# Fitting a nanobody to a helical surface of a DUF1320 protein

A surface that mixes aliphatic side chains with lysines and arginines poses a chemical problem: a binder must displace water from the former without stranding the charges of the latter. The largely helical site considered here, on a DUF1320 domain-containing protein from Paenibacillaceae, is such a surface. All structures and binding outcomes are computed, and none has been measured.

Target sequence: MANKILTTETYHEEVRGRLGVTEDVISNVDIDALSVLPIAEAKVIADVPDYAELVDDDRNYVYAAAVNMVAAILAPSMTARIAKSKKDFDFSIENQVVDWRARGIQLVDDAYALIDLISTVTPSADAPIFGVAGPTRFKERRRC

Starting nanobody: EVQLVESGGGLVQAGGSLRLSCVASGIGADLFYMAWYRQPPGNERDWVATILGDIIIYADSVKGRFTVSRDNAKNTLYLQMNSLEPEDTATYYCWDGVNLIWGQGTLVTVSS

Here is the predicted structure of the unmutated complex.
């Protein structure tokens, strides 16, 4: 039973890196769960149906998008996962509750920014819109 | 804290239908990330279906026969099971993926 996009052995550490945690908080089994990884890949594939034919940078973009999507699906449970992994309950669990759904939204947005770079995907909001001048092109993109 | 209570299990003949309910209670219970699992007698717990926001995904073994829905006003997740087979016999569990909480389970027995 093979993953469709996340086929290299490095994706577990990449997912944990997006969430800033180690394996004791999110294990490889948690990442590979049928309620997590297949959903993430299905979501990306819905927007990139030619994923299996991508090469070079396009393959790297779809791979990174899938990593971000896995992390986004895990994000809503992060407060609970961190609490389960720690023994020091004097530390307030409420320190974790503020940001995880927002982090999940950010990870989804980052995934779609990567998908927009794929050469076979529908043109991004960045295409010649700047030449027309208009702030209506704003998705939640990162500013430099 | 969040609690989940399943109901609707029972004995049904092959080809029949059942609807399971999972009522979530407690502050913060919002059905954003929920799943159904099942544990056949003497076997490991198997994933059945997940609802995450607007996305619903089913295991291949139940696709086309089972339907997940939710009623946010009643804080209730549903599993409609049609065309039941003896292999669907299991204890069915509701799972909250935000809080990592399981319900107590409800037994479904499908007789041939």
């Amino acid at each position: 039973m093979a993953n469709k996009i996340l086929t290299t052995e490095t994706y577990h550490e990449e997912v944990r890196g997006r969430l800033g945690v180690t394996e004791d908080v999110i294990s490889n089994v948690d990442i590979d769960a049928l309620s997590v990884l297949p959903i993430a890949e299905a979501k990306v594939i819905a927007d990139v149906p030619d994923y299996a034919e991508l090469v070079d940078d396009d393959r790297n973009y779809v791979y990174a998008a899938a990593v971000n999507m896995v992390a986004a699906i895990l994000a809503p449970s992060m407060t609970a996962r961190i609490a389960k992994s720690k023994k020091d309950f004097d530390f307030s669990i409420e320190n974790q509750v503020v940001d995880w759904r927002a982090r999940g939204i950010q990870l989804v947005d980052d995934a779609y920014a990567l998908i927009d770079l794929i050469s076979t995907v529908t043109p991004s909001a960045d295409a010649p819109i700047f030449g027309v001048a208009g702030p209506t092109r704003f998705k939640e993109r990162r500013r430099c | 804290e969040v609690q989940l209570v399943e109901s609707g299990g029972g004995l049904v003949q092959a080809g029949g239908s059942l609807r399971l309910s999972c009522v979530a209670s407690g502050i913060g219970a919002d059905l954003f990330y929920m799943a159904w699992y099942r544990q056949p007698p003497g076997n490991e717990r198997d994933w059945v279906a997940t609802i995450l926001g607007d996305i619903i995904i089913y295991a291949d073994s139940v696709k086309g026969r089972f339907t997940v829905s939710r009623d946010n006003a009643k804080n209730t997740l549903y599993l409609q099971m049609n065309s039941l087979e003896p292999e669907d016999t299991a204890t069915y569990y509701c799972w909250d993926g935000v809080n990592l909480i399981w319900g107590q389970g409800t037994l479904v027995t499908v007789s041939s």

Numbering is sequential along each chain and follows no antibody scheme. Each variant is made from, and compared with, the best design so far, called the template.

## CDR1, CDR2 and the surface around target Pro76 and Arg101

Asp30Lys/Val98Asn replaces a CDR1 aspartate salt-bridged to target Arg101 and a CDR3 valine that grazes target Pro76, Ser77, Ala80 and Arg101. The variant is predicted to be far less able to bind, and the template stays. No reliable pose emerges, so repulsion between the lysine and Arg101 is only a possible explanation.

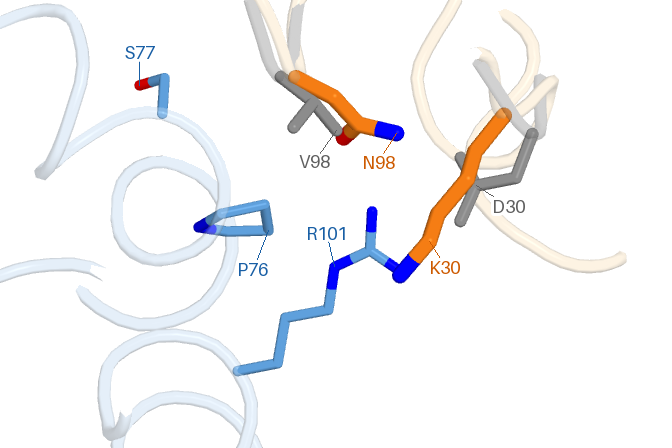
Asp30Lys/Val98Asn near target Pro76, Ser77 and Arg101, with old side chains gray, new ones orange and target residues blue. Throughout, dashed lines are the polar contacts of just the one model drawn; the discussion ignores those that don't recur across predictions.

Gly53Phe/Ile57Met alters CDR2, where the glycine has no stable partner and the isoleucine rests on target Ile39. The pair is predicted to outperform the template and is adopted. Phe53 covers target Pro76, Gly104, Ile105 and Val108, while Met57 touches Ile39 and Lys43. The newly buried nonpolar surface probably outweighs contacts lost with target Leu34, Ser35 and Lys84, although the mutations are not tested separately here.

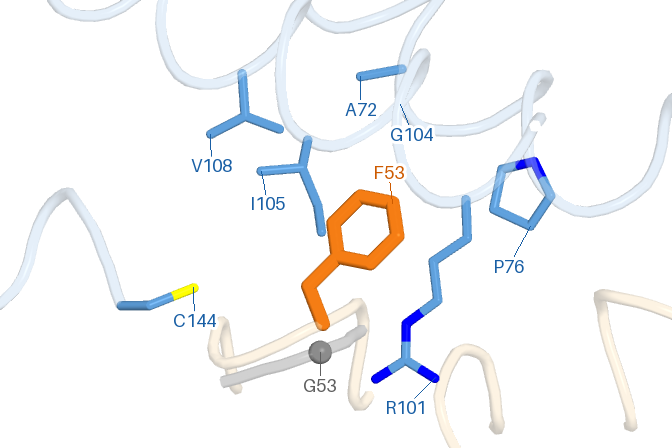
Gly53Phe with target Pro76, Gly104, Ile105 and Val108.

Asp30Asn/Phe32Asp/Tyr33Phe changes the aspartate paired with target Arg101, a phenylalanine on Pro76 and Arg101, and a tyrosine on Ile73 and Pro76. Computed binding is superior, making this the template. Asn30 has no lasting contact, Asp32 takes over the salt bridge, and Phe33 keeps the tyrosine's partners. Binder Leu52 and Val98 also settle against target Pro76. Position 32 may be the better place from which to meet the arginine.

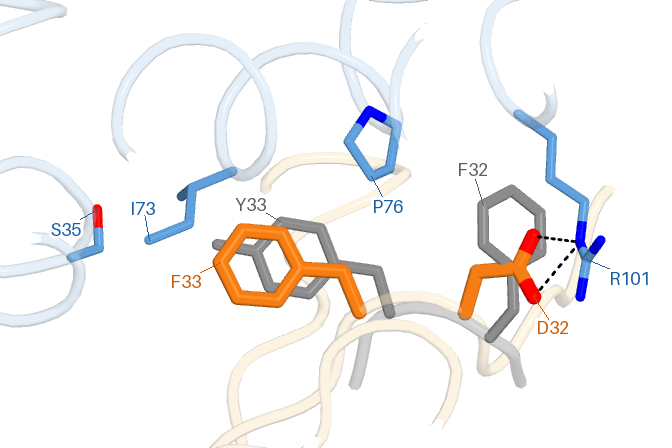
Phe32Asp/Tyr33Phe with target Ile73, Pro76 and Arg101.

Thr50Glu/Phe53Trp/Val98Asn replaces a threonine skimming target Ile39, the ring lying between Pro76 and the Arg101 helix, and the valine on Pro76. The predicted effect is a large reduction in binding, and the variant is dropped. Without a dependable pose, a buried charge, an oversized ring and lost nonpolar contact all remain possible causes.

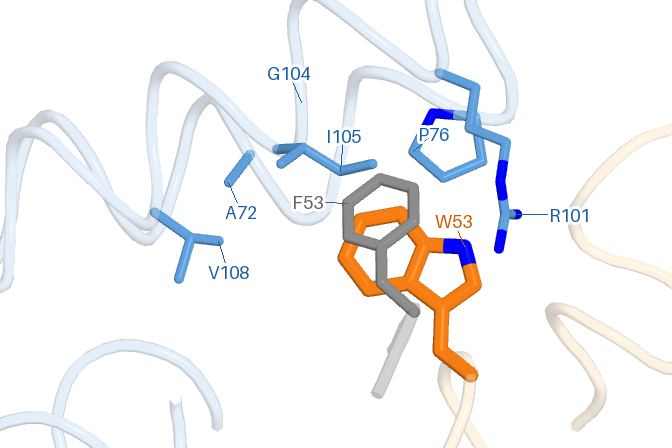
Phe53Trp with target Pro76, Gly104, Ile105 and Val108.

## The Ser35 loop and neighboring target helices

Ile56Leu/Trp95Tyr changes a CDR2 residue with no persistent contact and a CDR3 ring lying on target Ser35. The result is predicted to be a better binder and is carried forward. Leu56 remains unengaged, Tyr95 still meets Ser35, and binder Met57 loses target Ile39. These contacts do not explain the gain.

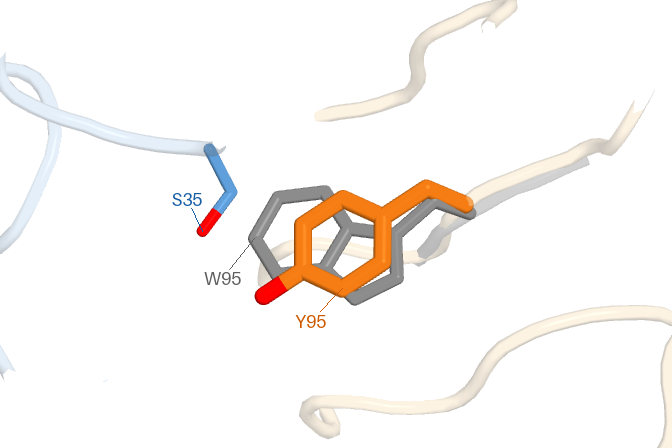
Trp95Tyr beside target Ser35.

Leu52Ile/Phe53Asp/Val98Ile alters side chains that all touch target Pro76, with the leucine also on Ile73 and the phenylalanine on the Arg101 helix. The variant is expected to be much less able to bind and is discarded. The pose shifts: Ile52 meets target Ile39 and Ile73, Ile98 retains Pro76, and Asp53 finds no steady partner. A carboxylate is probably ill suited to the nonpolar patch that the ring covered.

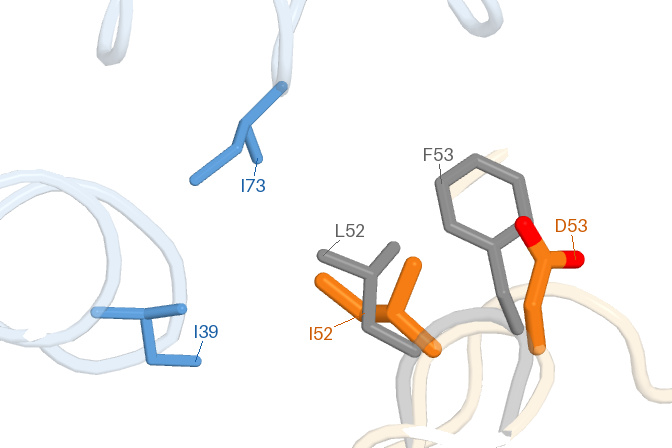
Leu52Ile/Phe53Asp with target Ile39 and Ile73.

Met57Ile restores the starting residue where methionine now touches only target Lys43. In the prediction it outperforms the template and replaces it. Ile57 contacts target Ile39, Ala42 and Lys43, and binder Thr50 gains Ile39, although binder Leu52 leaves Pro76. Fuller coverage of this helix is the likely benefit, which suggests that the earlier gain from Gly53Phe/Ile57Met comes from the phenylalanine.

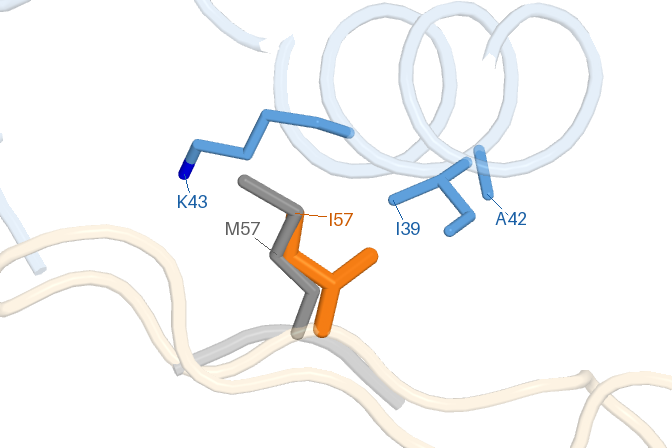
Met57Ile with target Ile39, Ala42 and Lys43.

Asp32Phe, another reversion, replaces the aspartate salt-bridged to target Arg101. Modelled binding is inferior, so Asp32 stays. The phenylalanine still lies against the arginine but cannot pair with its charge, implying that the salt bridge adds something beyond simple contact.

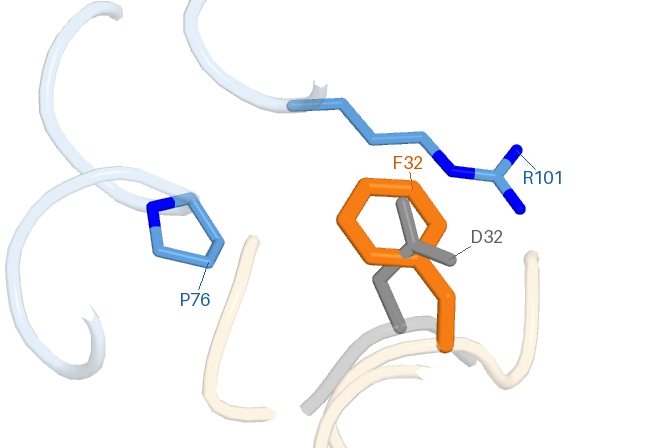
Asp32Phe with target Pro76 and Arg101.

Thr50Pro/Phe53Tyr/Ile57Val changes the threonine on target Ile39, the ring between Pro76 and Val108, and the isoleucine spanning Ile39, Ala42 and Lys43. The computed effect is a steep reduction in binding, and the template stands. Pro50 keeps Ile39, but Val57 reaches only Lys43. Tyr53 hydrogen-bonds to the backbone of target Ala72 and loses Arg101. The new bond apparently cannot offset the combined losses, which include binder Phe33's contact with target Ile73.

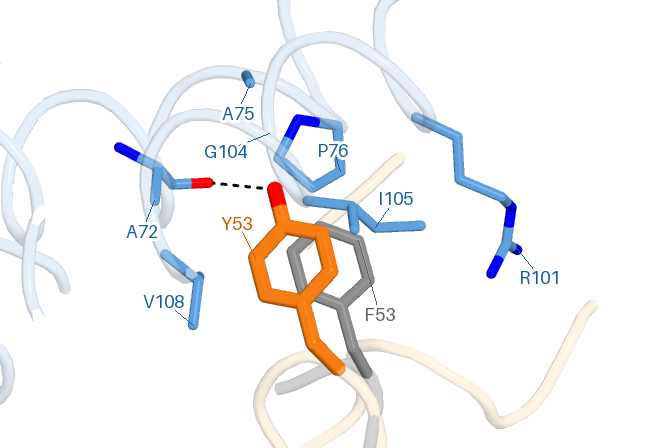
Phe53Tyr with target Ala72, Pro76, Arg101 and Val108.

## CDR3, CDR2 and the target's Ser77 and Lys43 helices

Ile57Ala/Val98Asn/Leu100Ile replaces that same isoleucine, the valine on target Pro76, and a leucine on Ser77 and Arg81. It is predicted to give a poorer binder and is not kept. Ile100 preserves the leucine's contacts, whereas Ala57 retains only target Lys43 and Asn98 merely brushes the surface around Pro76. Reduced nonpolar contact at either site could be responsible.

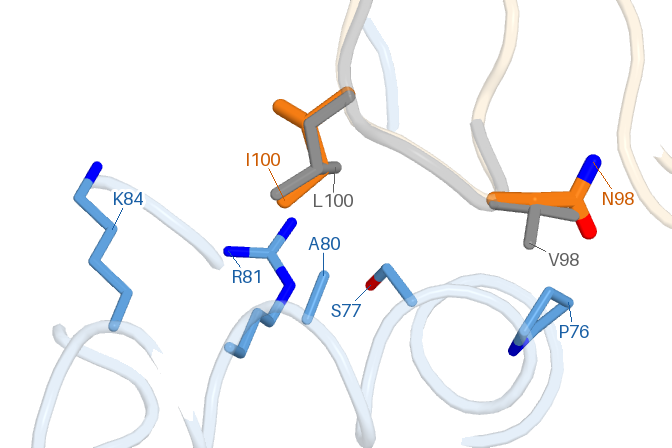
Val98Asn/Leu100Ile with target Pro76, Ser77, Ala80 and Arg81.

Ile57Arg puts a cation in place of the side chain on target Ile39, Ala42 and Lys43. The variant is predicted to be far less able to bind and is set aside. No trustworthy pose results, but a positive charge plausibly suits neither the aliphatic residues nor the lysine.

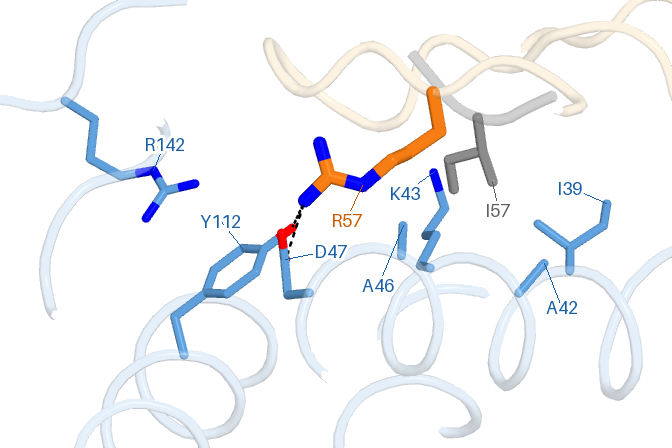
Ile57Arg with target Ile39, Ala42, Lys43 and Ala46.

Leu52Val/Val98Ser reduces the size of the side chains on target Ile73 and Pro76, respectively. In the model it falls far short of the template, which is retained. Both contacts persist, but the binder's framework loosens, with Tyr37 losing target Leu34 and Trp47 losing target Ala42. The smaller residues may change how the nanobody sits.

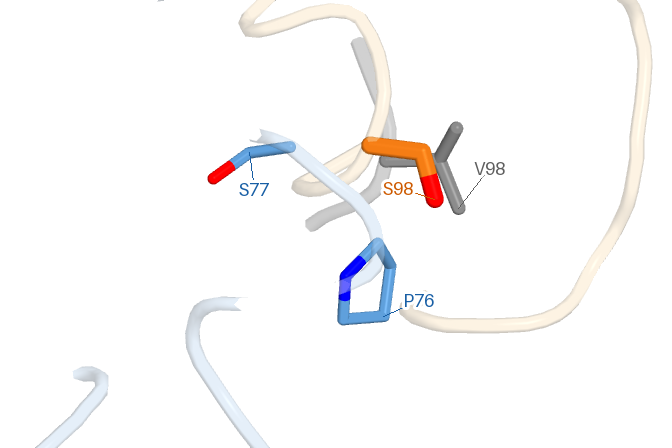
Val98Ser with target Pro76 and Ser77.

Gly97Asn adds a side chain to a CDR3 residue in glancing contact with target Pro76 and Ser77. Predicted binding is greatly inferior, so glycine stays. Asn97 only skims target Ser35 and Ser77, while binder Leu52 loses Ile73, Phe53 loses Val108, and Tyr37 loses its hydrogen bond to Leu34. The loop may need glycine's small size or backbone freedom.

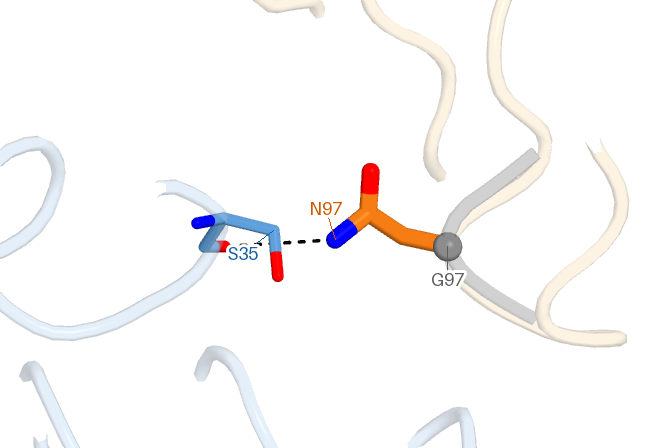
Gly97Asn beside target Ser35.

## The surface around target Ile39 and Ile73

Ile57Leu moves the branch point of the side chain on target Ile39, Ala42 and Lys43. The predicted effect is reduced binding, and the template is unchanged. Leu57 touches only Lys43. Because the two residues are isomers, shape is a likelier cause than hydrophobicity.

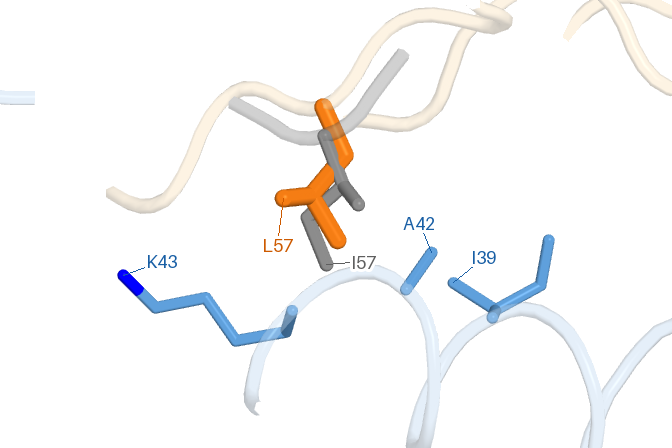
Ile57Leu with target Ile39, Ala42 and Lys43.

Ile57Trp substitutes an indole for the same isoleucine on target Ile39, Ala42 and Lys43. It is predicted to make a better binder and becomes the template. Trp57 keeps those partners, reaches target Ile73 and hydrogen-bonds to the Ile39 backbone. Binder Arg45 gains target Leu34 and binder Ile55 gains Tyr112, while Thr50 releases Ile39. The indole probably helps by bridging the helices while satisfying its own polar group.

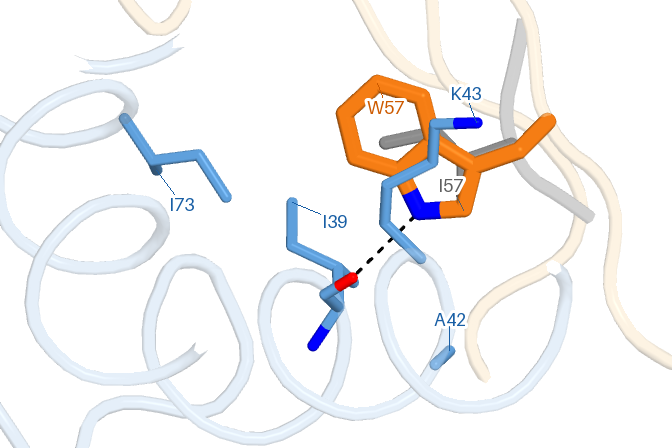
Ile57Trp with target Ile39, Ala42, Lys43 and Ile73.

Phe33Met exchanges the ring on target Ile39, Ile73 and Pro76 for a flexible thioether. The variant is expected to be about as able to bind, and Phe33 is kept. Met33 touches only Pro76, suggesting that the ring's other contacts contribute little in this template.

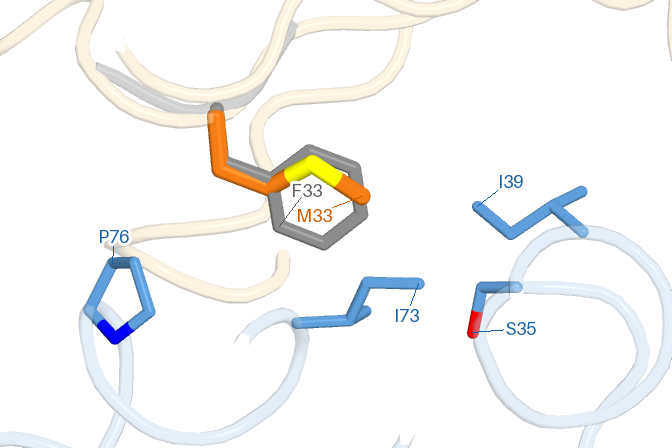
Phe33Met with target Ile39, Ile73 and Pro76.

## The interface as a whole

The best design carries Asp30Asn/Phe32Asp/Tyr33Phe/Gly53Phe/Ile56Leu/Ile57Trp/Trp95Tyr. Its interface is modelled with confidence, and it is predicted to bind far better than the starting nanobody.

Final sequence: EVQLVESGGGLVQAGGSLRLSCVASGIGANLDFMAWYRQPPGNERDWVATILFDILWYADSVKGRFTVSRDNAKNTLYLQMNSLEPEDTATYYCYDGVNLIWGQGTLVTVSS

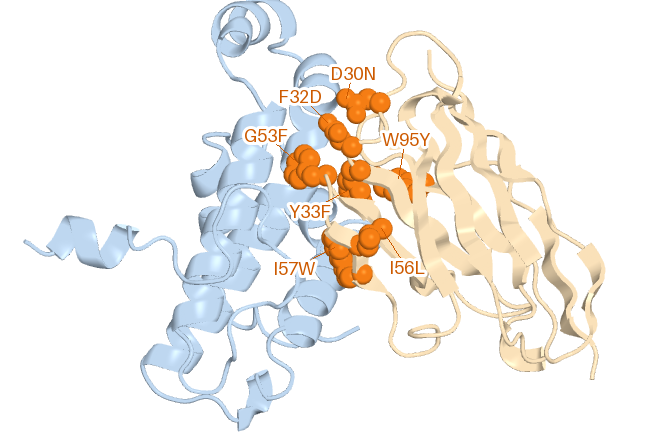
The final complex, with the target pale blue, the binder pale orange and side chains that differ from the start as orange spheres.

The predictions favor a mostly nonpolar binding face with a well-placed negative charge. In CDR2, they favor phenylalanine at 53 over target Pro76, Gly104, Ile105 and Val108, and a hydrophobic residue at 57 that reaches target Ile39 and Ala42 as well as Lys43, with tryptophan ahead of isoleucine. In CDR1, aspartate at 32 pairs with target Arg101, while position 33 accepts phenylalanine or methionine. Binder Leu52, Val98 and Leu100 line the target's Pro76 helix, and framework Tyr37 and Trp47 rest on the stretch from target Leu34 to Ala42.

Single mutations argue against arginine, leucine or methionine at binder position 57, asparagine in place of Gly97, and giving up the acid at 32. Replacing Phe53, altering Thr50 or Leu52, and making position 98 polar also accompany weaker predicted binding, but these warnings are less certain because each comes from variants with several mutations.